Tuning an antibody Fv against a clostridial single-stranded DNA-binding protein

Target, a single-stranded DNA-binding protein from Clostridium (possibly one domain of it): MAVTEIGRLCNEVIVRKIKEDKKVLNNRMAIKVGKDKTTFIDIEAWNGTAELIGKHFKKGYEILVEGTLINKTGKKNEEEFQTVALRVEQIKFTNGNPKESNEDVPDFLK

Starting antibody Fv: VH: QVQLKESGPGLVAPSQSLSITCTVSGFSLTKYGVNWVRQPPEKGLEWLGMIFYNGREDYNSALKSRLSITKDNSKSQVFLKMNSLQTDDTARYYCAMLDPRSGSHYWGQGTLVTVSA VL: NIMMTQSPSSLAVSAGEKVTMSCKSSQSLQVGLGDLNLLAWYQQKPGQSPKLLIYWASKRYSGVPDRFTGSGSGTDFTLTINSVQTEDLAVYYCHQDLLLDTFGGGTKLEIK

Co-folded model of the target and the binder:
Amino acid sequence: MAVTEIGRLCNEVIVRKIKEDKKVLNNRMAIKVGKDKTTFIDIEAWNGTAELIGKHFKKGYEILVEGTLINKTGKKNEEEFQTVALRVEQIKFTNGNPKESNEDVPDFLK
Amino acid sequence: QVQLKESGPGLVAPSQSLSITCTVSGFSLTKYGVNWVRQPPEKGLEWLGMIFYNGREDYNSALKSRLSITKDNSKSQVFLKMNSLQTDDTARYYCAMLDPRSGSHYWGQGTLVTVSA
Amino acid sequence: NIMMTQSPSSLAVSAGEKVTMSCKSSQSLQVGLGDLNLLAWYQQKPGQSPKLLIYWASKRYSGVPDRFTGSGSGTDFTLTINSVQTEDLAVYYCHQDLLLDTFGGGTKLEIK
């Protein structure tokens, strides 16, 4: 199922190297879904896509992502739980140069 | 005013290491990254690598094994080290703030490094 | 690695003539909605550091005369100088900043 969303990155953008010389980025997007309503989705990007996000985006920046929903299994207090993340396959810049944007950045993302 | 200035050794013998310091002013290394670019005499520009605001380093894949980029944020200095120099490493070495997303592009004057016996 | 190919390698024109030069990338540089592309054009006059002319493929940097026009999208880009001046004698480089920056080989502009 293809998913396309526009939102702002909630966390510091960090690209991690893992075993077998692969790169991964995990973050969260804040997405406005109505007046005074914000929802959140976890995102996961790999290798070239992770590097692209890490090079050009920072916390609070708006980003358009396209990808596939994936199930992730977490463990907390010895219980497994299921969560949903978006595996990012493509990204787009939404408003060009951040210096030229008049978009408000939420205070917690500043 | 944003400024970058390179300081290097001038003449280096083959097989030795190159060290160049880029001193920056007018911006913070905690907010912006710095790129290294070289230009052999009468040839084109070659990107060597960069160090990001957060310390991430990217390198030209063909040269990665010989390059190291580091910085000292408090001194506003970025350092390029290149090992195992050969005569074809003779070039003018630039540091530059290249930020296409903001349109901010600033180059140093470059420093000539000659590799000769 | 994104390869950047410029053509021609050199050209000579008379002052006042229109000049067009090409830059092609091995991968699409389009990253924004609409036509935002991470492609820049630099001018390097003899003995000087490169200077930015155009970024985002088509946006003039501050202070650049409007005779310089950038165009193109995706993998094919063009720099046009509508009425060449004698001070435009330089080598022109295209540059991609998508990943692991790459410069084109340059186009040398001479004034007859």

Binder residues carry the prefix H: or L: for the heavy or light chain and are numbered sequentially along each, not by an antibody scheme. Unprefixed residues belong to the target. All structures and binding changes here were computed, not measured.

The site centred on a target helix bearing Glu51, Leu52, Lys55 and His56. CDR-L3 lay against it, with L:Asp97 and L:Asp101 forming salt bridges to Lys55. CDR-H1 and CDR-H2 reached Lys58 in the following loop, while CDR-L1 gathered around Phe93 in another. Each variant was compared with the baseline, the best design up to that point.

With H:Asp58 to Leu and H:Arg101 to Phe engineered in, the binder was predicted to be a far looser partner. H:Asp58 in CDR-H2 had made no steady contact, whereas H:Arg101 in CDR-H3 had hydrogen-bonded to the His56 backbone and rested against Phe93 and Pro98. The variant could not be placed reliably on the target, and neither swap could be singled out.

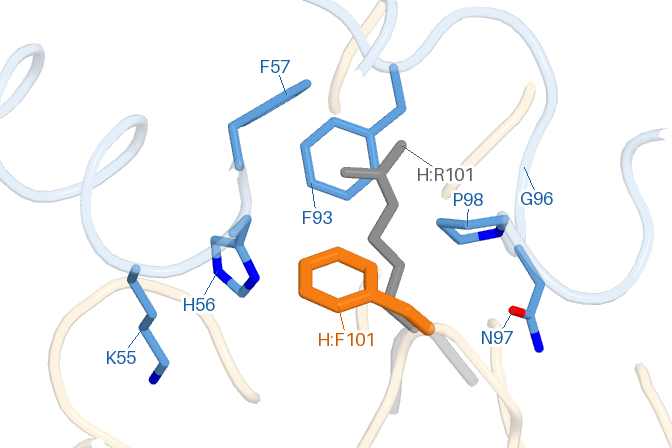
H:Arg101 to Phe near His56, Phe93 and Pro98, overlaid on the earlier pose, with the old side chain gray, the new one orange and target residues blue. Only one of the repeated predictions is pictured each time, with dashes for its possible hydrogen bonds; only those that persist from model to model count as bonds in the text.

Given L:Leu36 to Gly and L:Leu99 to Ala, the Fv was expected to bind much worse. The first leucine had covered Phe93 from CDR-L1, and the second had lain against Glu51 and Leu52 from CDR-L3. No dependable complex emerged, plausibly because trimming both removed nonpolar surface from two parts of the interface at once.

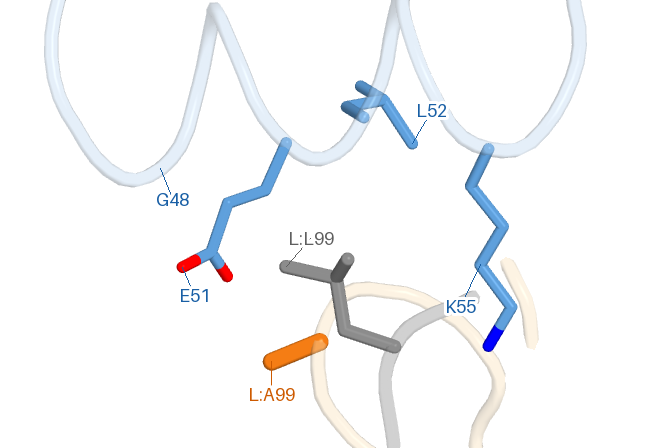
L:Leu99 to Ala beside Glu51, Leu52 and Lys55.

Incorporating H:Phe52 to Tyr and H:Arg56 to Lys, both in CDR-H2, sharply reduced predicted affinity. The phenylalanine had leaned on Lys55, and the arginine had only grazed Val15, Glu51, Gly54 and Lys55. An added hydroxyl and a retained positive charge may have been poor fits here, but the modelled placement was too uncertain to tell.

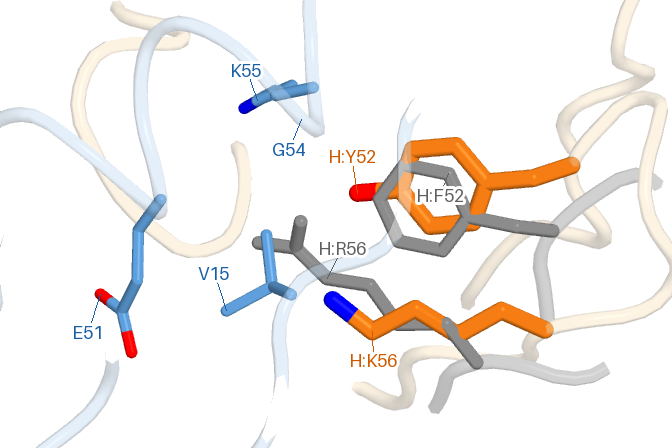
H:Phe52 to Tyr and H:Arg56 to Lys near Val15, Glu51 and Lys55.

H:Phe52 to Leu with H:Arg56 to Tyr greatly improved modelled binding. The leucine merely brushed Gly54 and Lys55, but the tyrosine settled against Val15 and Lys17. A neutral ring can cover both a valine and the hydrocarbon stem of a lysine, which may explain the gain, although the swaps were not tested apart. H:Tyr32 also gained a hydrogen bond to Glu100 and H:Glu57 a backbone one to Lys17, while H:Asp58 came close to the like charge of Glu51. This variant became the baseline.

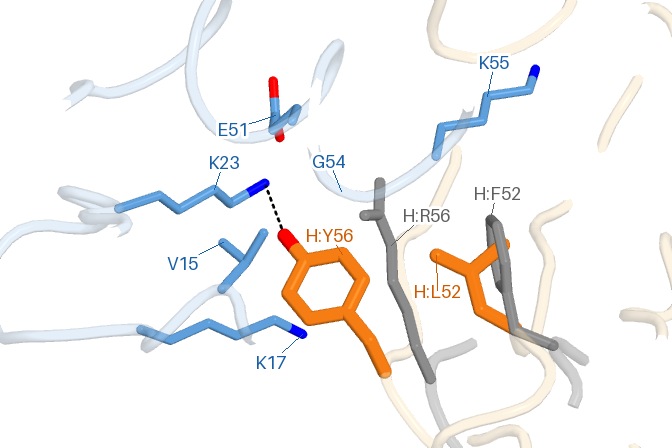
H:Phe52 to Leu and H:Arg56 to Tyr with Val15, Lys17, Gly54 and Lys55.

Engineering in H:Ser104 to Arg and L:Asp35 to Asn gave what was computed to be a much looser partner. Neither original residue, in CDR-H3 and CDR-L1 respectively, had touched the target steadily. The variant had no trustworthy pose, and the contacts did not explain why.

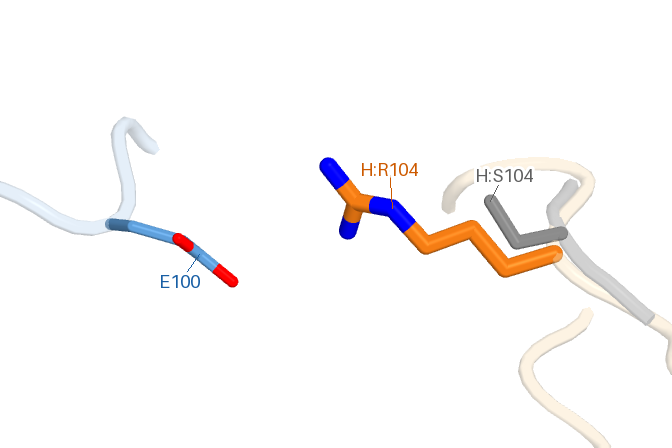
H:Ser104 to Arg with Glu100, overlaid on the earlier pose.

When given L:Leu98 to Trp and L:Leu99 to Trp, the binder was predicted to hold the target far less well. L:Trp98 still met Leu52 but lost the backbone hydrogen bond to His56, and L:Trp99 lay against Lys23 and Glu51 instead of Glu51 and Leu52. CDR-L1 gained contacts with Gln90, Ile91 and His56, yet L:Val31 and L:Leu33 both lost their backbone bonds to Phe93, and L:Leu33 left Leu64. The two bulky rings seemed to have pushed the light chain out of register.

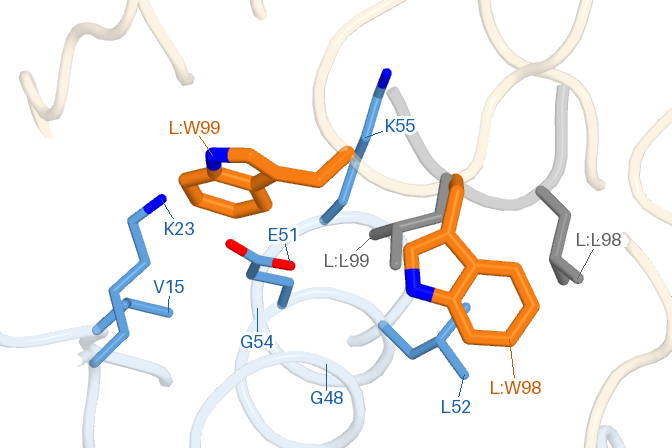
L:Leu98 to Trp and L:Leu99 to Trp near Lys23, Glu51 and Leu52.

Incorporating H:Asp58 to Leu alone boosted predicted affinity. The aspartate had formed a salt bridge with Lys23 but sat near Glu51. The leucine instead lay along Lys55, joined by H:Met50 and H:Leu52, and H:Tyr56 gained a hydrogen bond to Glu51. Relieving repulsion and enclosing the lysine's stem apparently outweighed losing the salt bridge and the bonds from H:Tyr32 and H:Glu57. This swap had been part of an unfavourable pair on the starting design, but was now carried into the baseline.

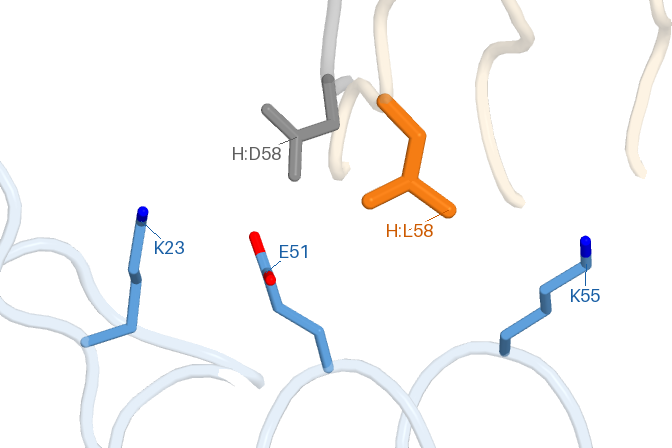
H:Asp58 to Leu among Lys23, Glu51 and Lys55.

H:Tyr53 to Phe severely weakened computed binding. This CDR-H2 tyrosine had rested on Lys58, and without its hydroxyl no convincing pose was found. The hydroxyl had shown no hydrogen bond to the target, so the size of the loss went unexplained.

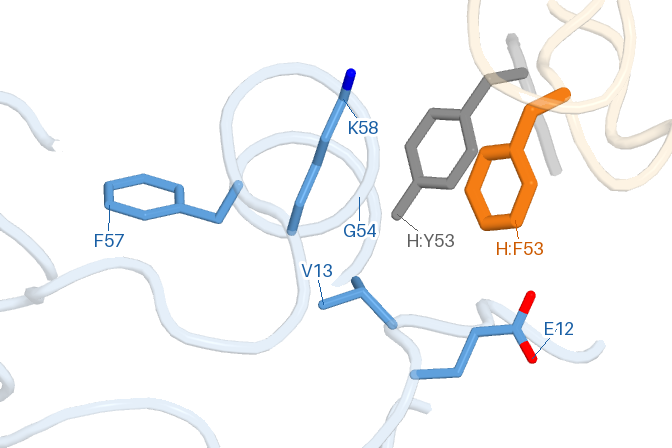
H:Tyr53 to Phe near Val13 and Lys58, overlaid on the earlier pose.

With only H:Ser104 to Arg engineered in, the target was expected to find the Fv a far looser partner. The serine had no steady contact to lose, yet the complex again could not be modelled with confidence. Arginine was thus sufficient for a predicted loss without the L:Asp35 swap, perhaps because its bulk or charge disturbed CDR-H3.

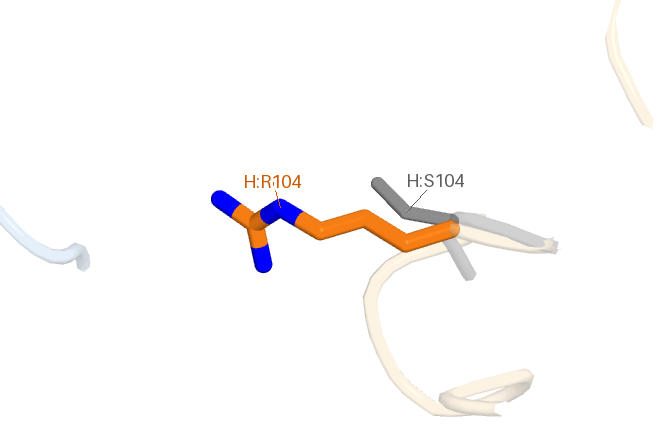
H:Ser104 to Arg overlaid on the earlier pose, with no target residue near enough to draw.

Given H:Lys31 to Arg, the binder was predicted to bind much worse. This CDR-H1 position had made a backbone hydrogen bond to Lys58, and the variant lacked a reliable placement. Arginine keeps the charge and could in principle keep such a bond, so the contacts offered no clear cause.

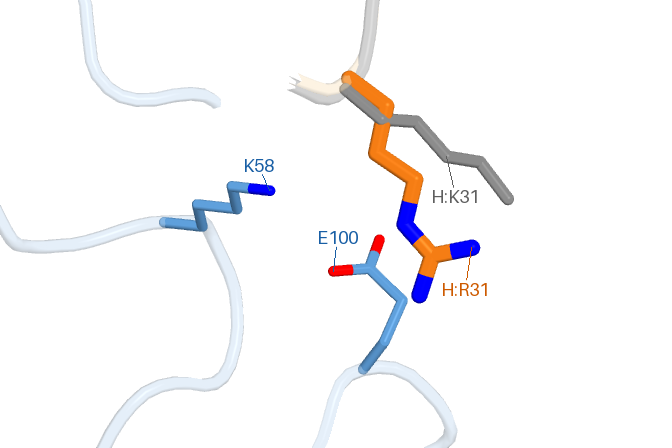
H:Lys31 to Arg near Lys58 and Glu100, overlaid on the earlier pose.

Incorporating H:Arg101 to Phe and L:Gln30 to Asp left predicted affinity about the same, and the baseline was retained. The phenylalanine gave up the hydrogen bond to His56 but lay against Pro98 as well as Phe93, while L:Leu36 and L:Leu38 slipped off Phe93. L:30 in CDR-L1 made no steady contact either way. New ring packing may have offset the losses, and the arginine's bond appeared dispensable in this setting.

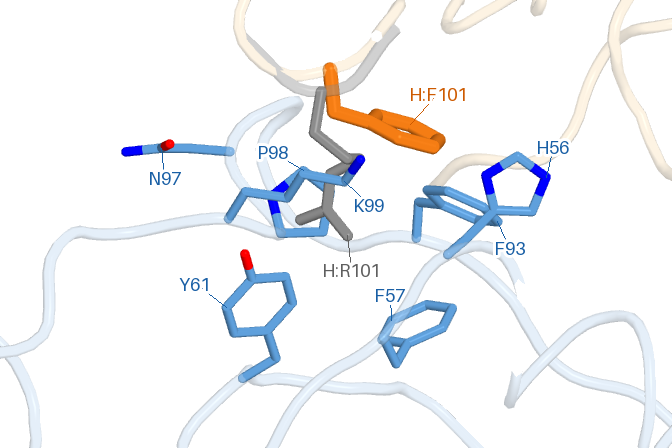
H:Arg101 to Phe near His56, Phe93 and Pro98.

L:Trp56 to His greatly weakened modelled binding. In the baseline this CDR-L2 tryptophan only skimmed Asn97, yet the smaller, more polar ring left the pose unresolved. The tryptophan may have supported neighbouring loops, since its target contact alone hardly accounted for the result.

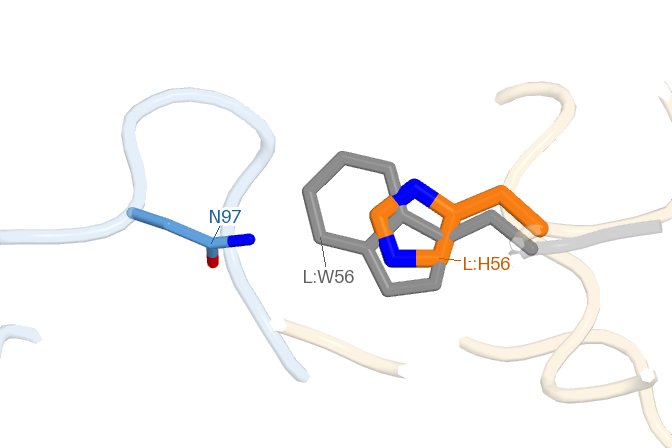
L:Trp56 to His beside Asn97, overlaid on the earlier pose.

Engineering in L:Leu98 to Ile produced a far looser predicted partner. The leucine had made a backbone hydrogen bond to His56, and the variant had no credible pose. Isoleucine branches right next to the backbone, which could have disfavoured the CDR-L3 shape needed for that bond.

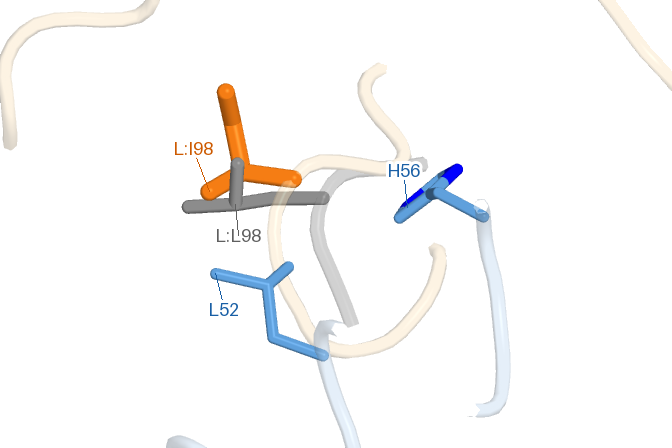
L:Leu98 to Ile near Leu52 and His56, overlaid on the earlier pose.

Given L:Leu36 to Pro and L:Leu38 to Met in CDR-L1, the Fv was computed to bind much worse. Both new residues still touched Phe93, the methionine added His56, and L:Asp35 picked up Lys92 and a hydrogen bond to the Phe93 backbone. However, L:Val31 and L:Leu33 lost their own backbone bonds to Phe93, and L:Leu33 came off Leu64, as in the double tryptophan variant. Proline may have reshaped the loop, though its effect was not isolated.

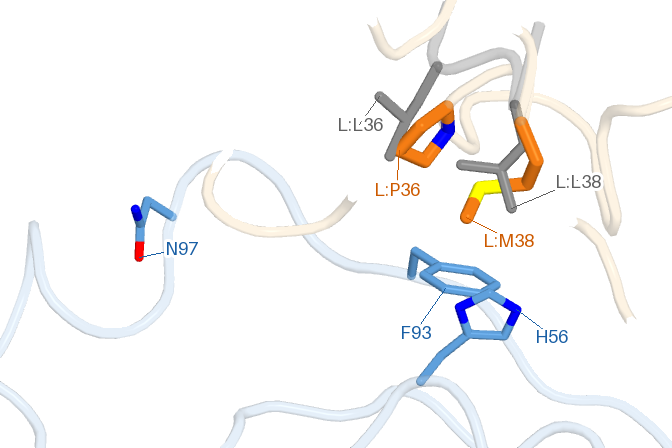
L:Leu36 to Pro and L:Leu38 to Met with His56 and Phe93.

Incorporating H:Lys31 to Arg and H:Tyr32 to Phe in CDR-H1 steeply reduced expected affinity. H:Lys31 had supplied its backbone bond to Lys58, H:Tyr32 had no steady contact in this baseline, and no firm pose was obtained. The arginine alone had fared similarly, so the phenylalanine offered no rescue and its own effect stayed unknown.

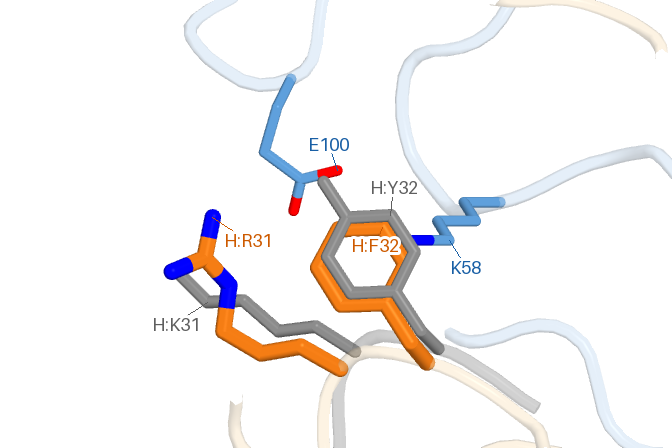
H:Lys31 to Arg and H:Tyr32 to Phe near Lys58 and Glu100, overlaid on the earlier pose.

L:Leu33 to Tyr with L:Leu98 to Met had little effect on predicted binding and was not carried forward. The tyrosine stayed on Leu64 but lost Thr94 and its backbone bond to Phe93, while the matching bond from L:Val31 survived. The methionine kept the backbone bond to His56, suggesting that a flexible, unbranched chain fitted where isoleucine had not.

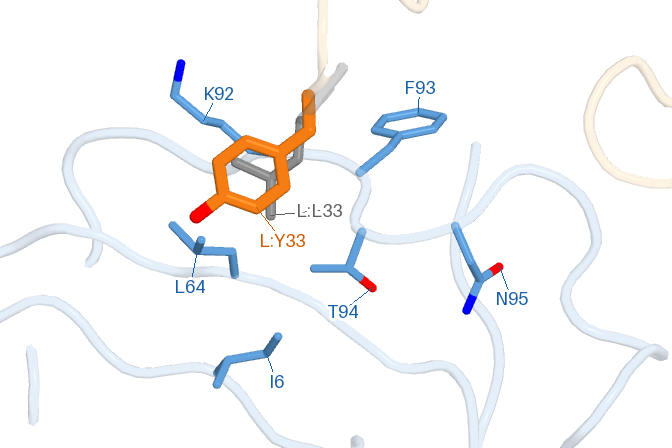
L:Leu33 to Tyr near Leu64, Phe93 and Thr94.

With L:Gly34 to Thr and L:Trp56 to Gln engineered in, the binder was modelled as a much looser partner. The CDR-L1 glycine had made no steady contact and the tryptophan had barely reached Asn97, but the variant could not be positioned with confidence. Threonine might have strained the loop, and the earlier histidine result suggested that losing the tryptophan could have been enough.

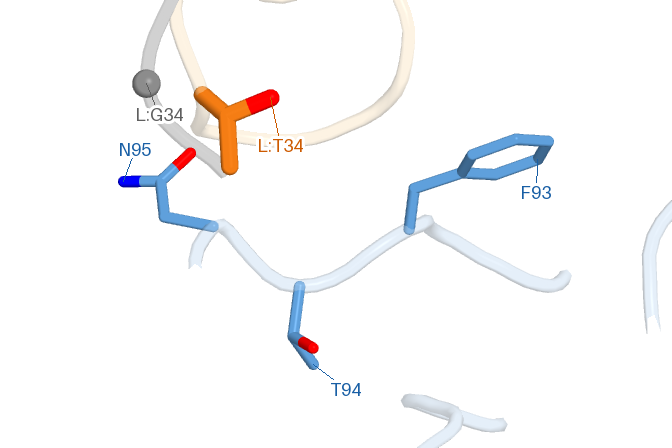
L:Gly34 to Thr near Phe93, Thr94 and Asn95, overlaid on the earlier pose.

The best design overall carried H:Phe52 to Leu, H:Arg56 to Tyr and H:Asp58 to Leu, all in CDR-H2. It had a confidently modelled interface and was predicted to bind far better than the start.

Final Fv: VH: QVQLKESGPGLVAPSQSLSITCTVSGFSLTKYGVNWVRQPPEKGLEWLGMILYNGYELYNSALKSRLSITKDNSKSQVFLKMNSLQTDDTARYYCAMLDPRSGSHYWGQGTLVTVSA VL: NIMMTQSPSSLAVSAGEKVTMSCKSSQSLQVGLGDLNLLAWYQQKPGQSPKLLIYWASKRYSGVPDRFTGSGSGTDFTLTINSVQTEDLAVYYCHQDLLLDTFGGGTKLEIK

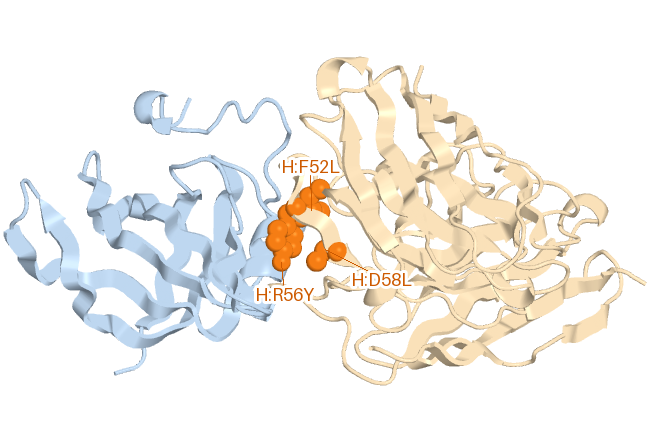
The final complex, with the target pale blue, the binder pale orange and the changed side chains as orange spheres.

For this target, the predictions favoured surrounding Lys55 with both kinds of chemistry it offers: aliphatic side chains at H:50, H:52 and H:58 against its stem, and an acid at L:101 for its charge. They favoured tyrosine at H:56, spanning Val15 and Lys17 and bonding to Glu51, and leucine over an acid at H:58. Near Lys58, H:Lys31 and H:Tyr53 were best left alone, since even conservative swaps fared badly.

On the light chain, the predictions favoured preserving the backbone bonds from L:Asp97, L:Leu98 and L:Leu99 to Lys55 and His56, with leucine or methionine at L:98. They also favoured the CDR-L1 backbone pairing with Phe93, flanked by leucines at L:36 and L:38. Giving up the L:33 bond was tolerated, but both variants that also lost the L:31 bond were predicted to be far weaker. Aromatic residues appeared acceptable at L:33 and H:101, each within a paired swap. The predictions argued against isoleucine at L:98, twin tryptophans in CDR-L3, shrinking L:36 and L:99 together, arginine at H:104, and replacing L:Trp56 with a smaller polar residue, even though those last two positions had little or no contact with the target.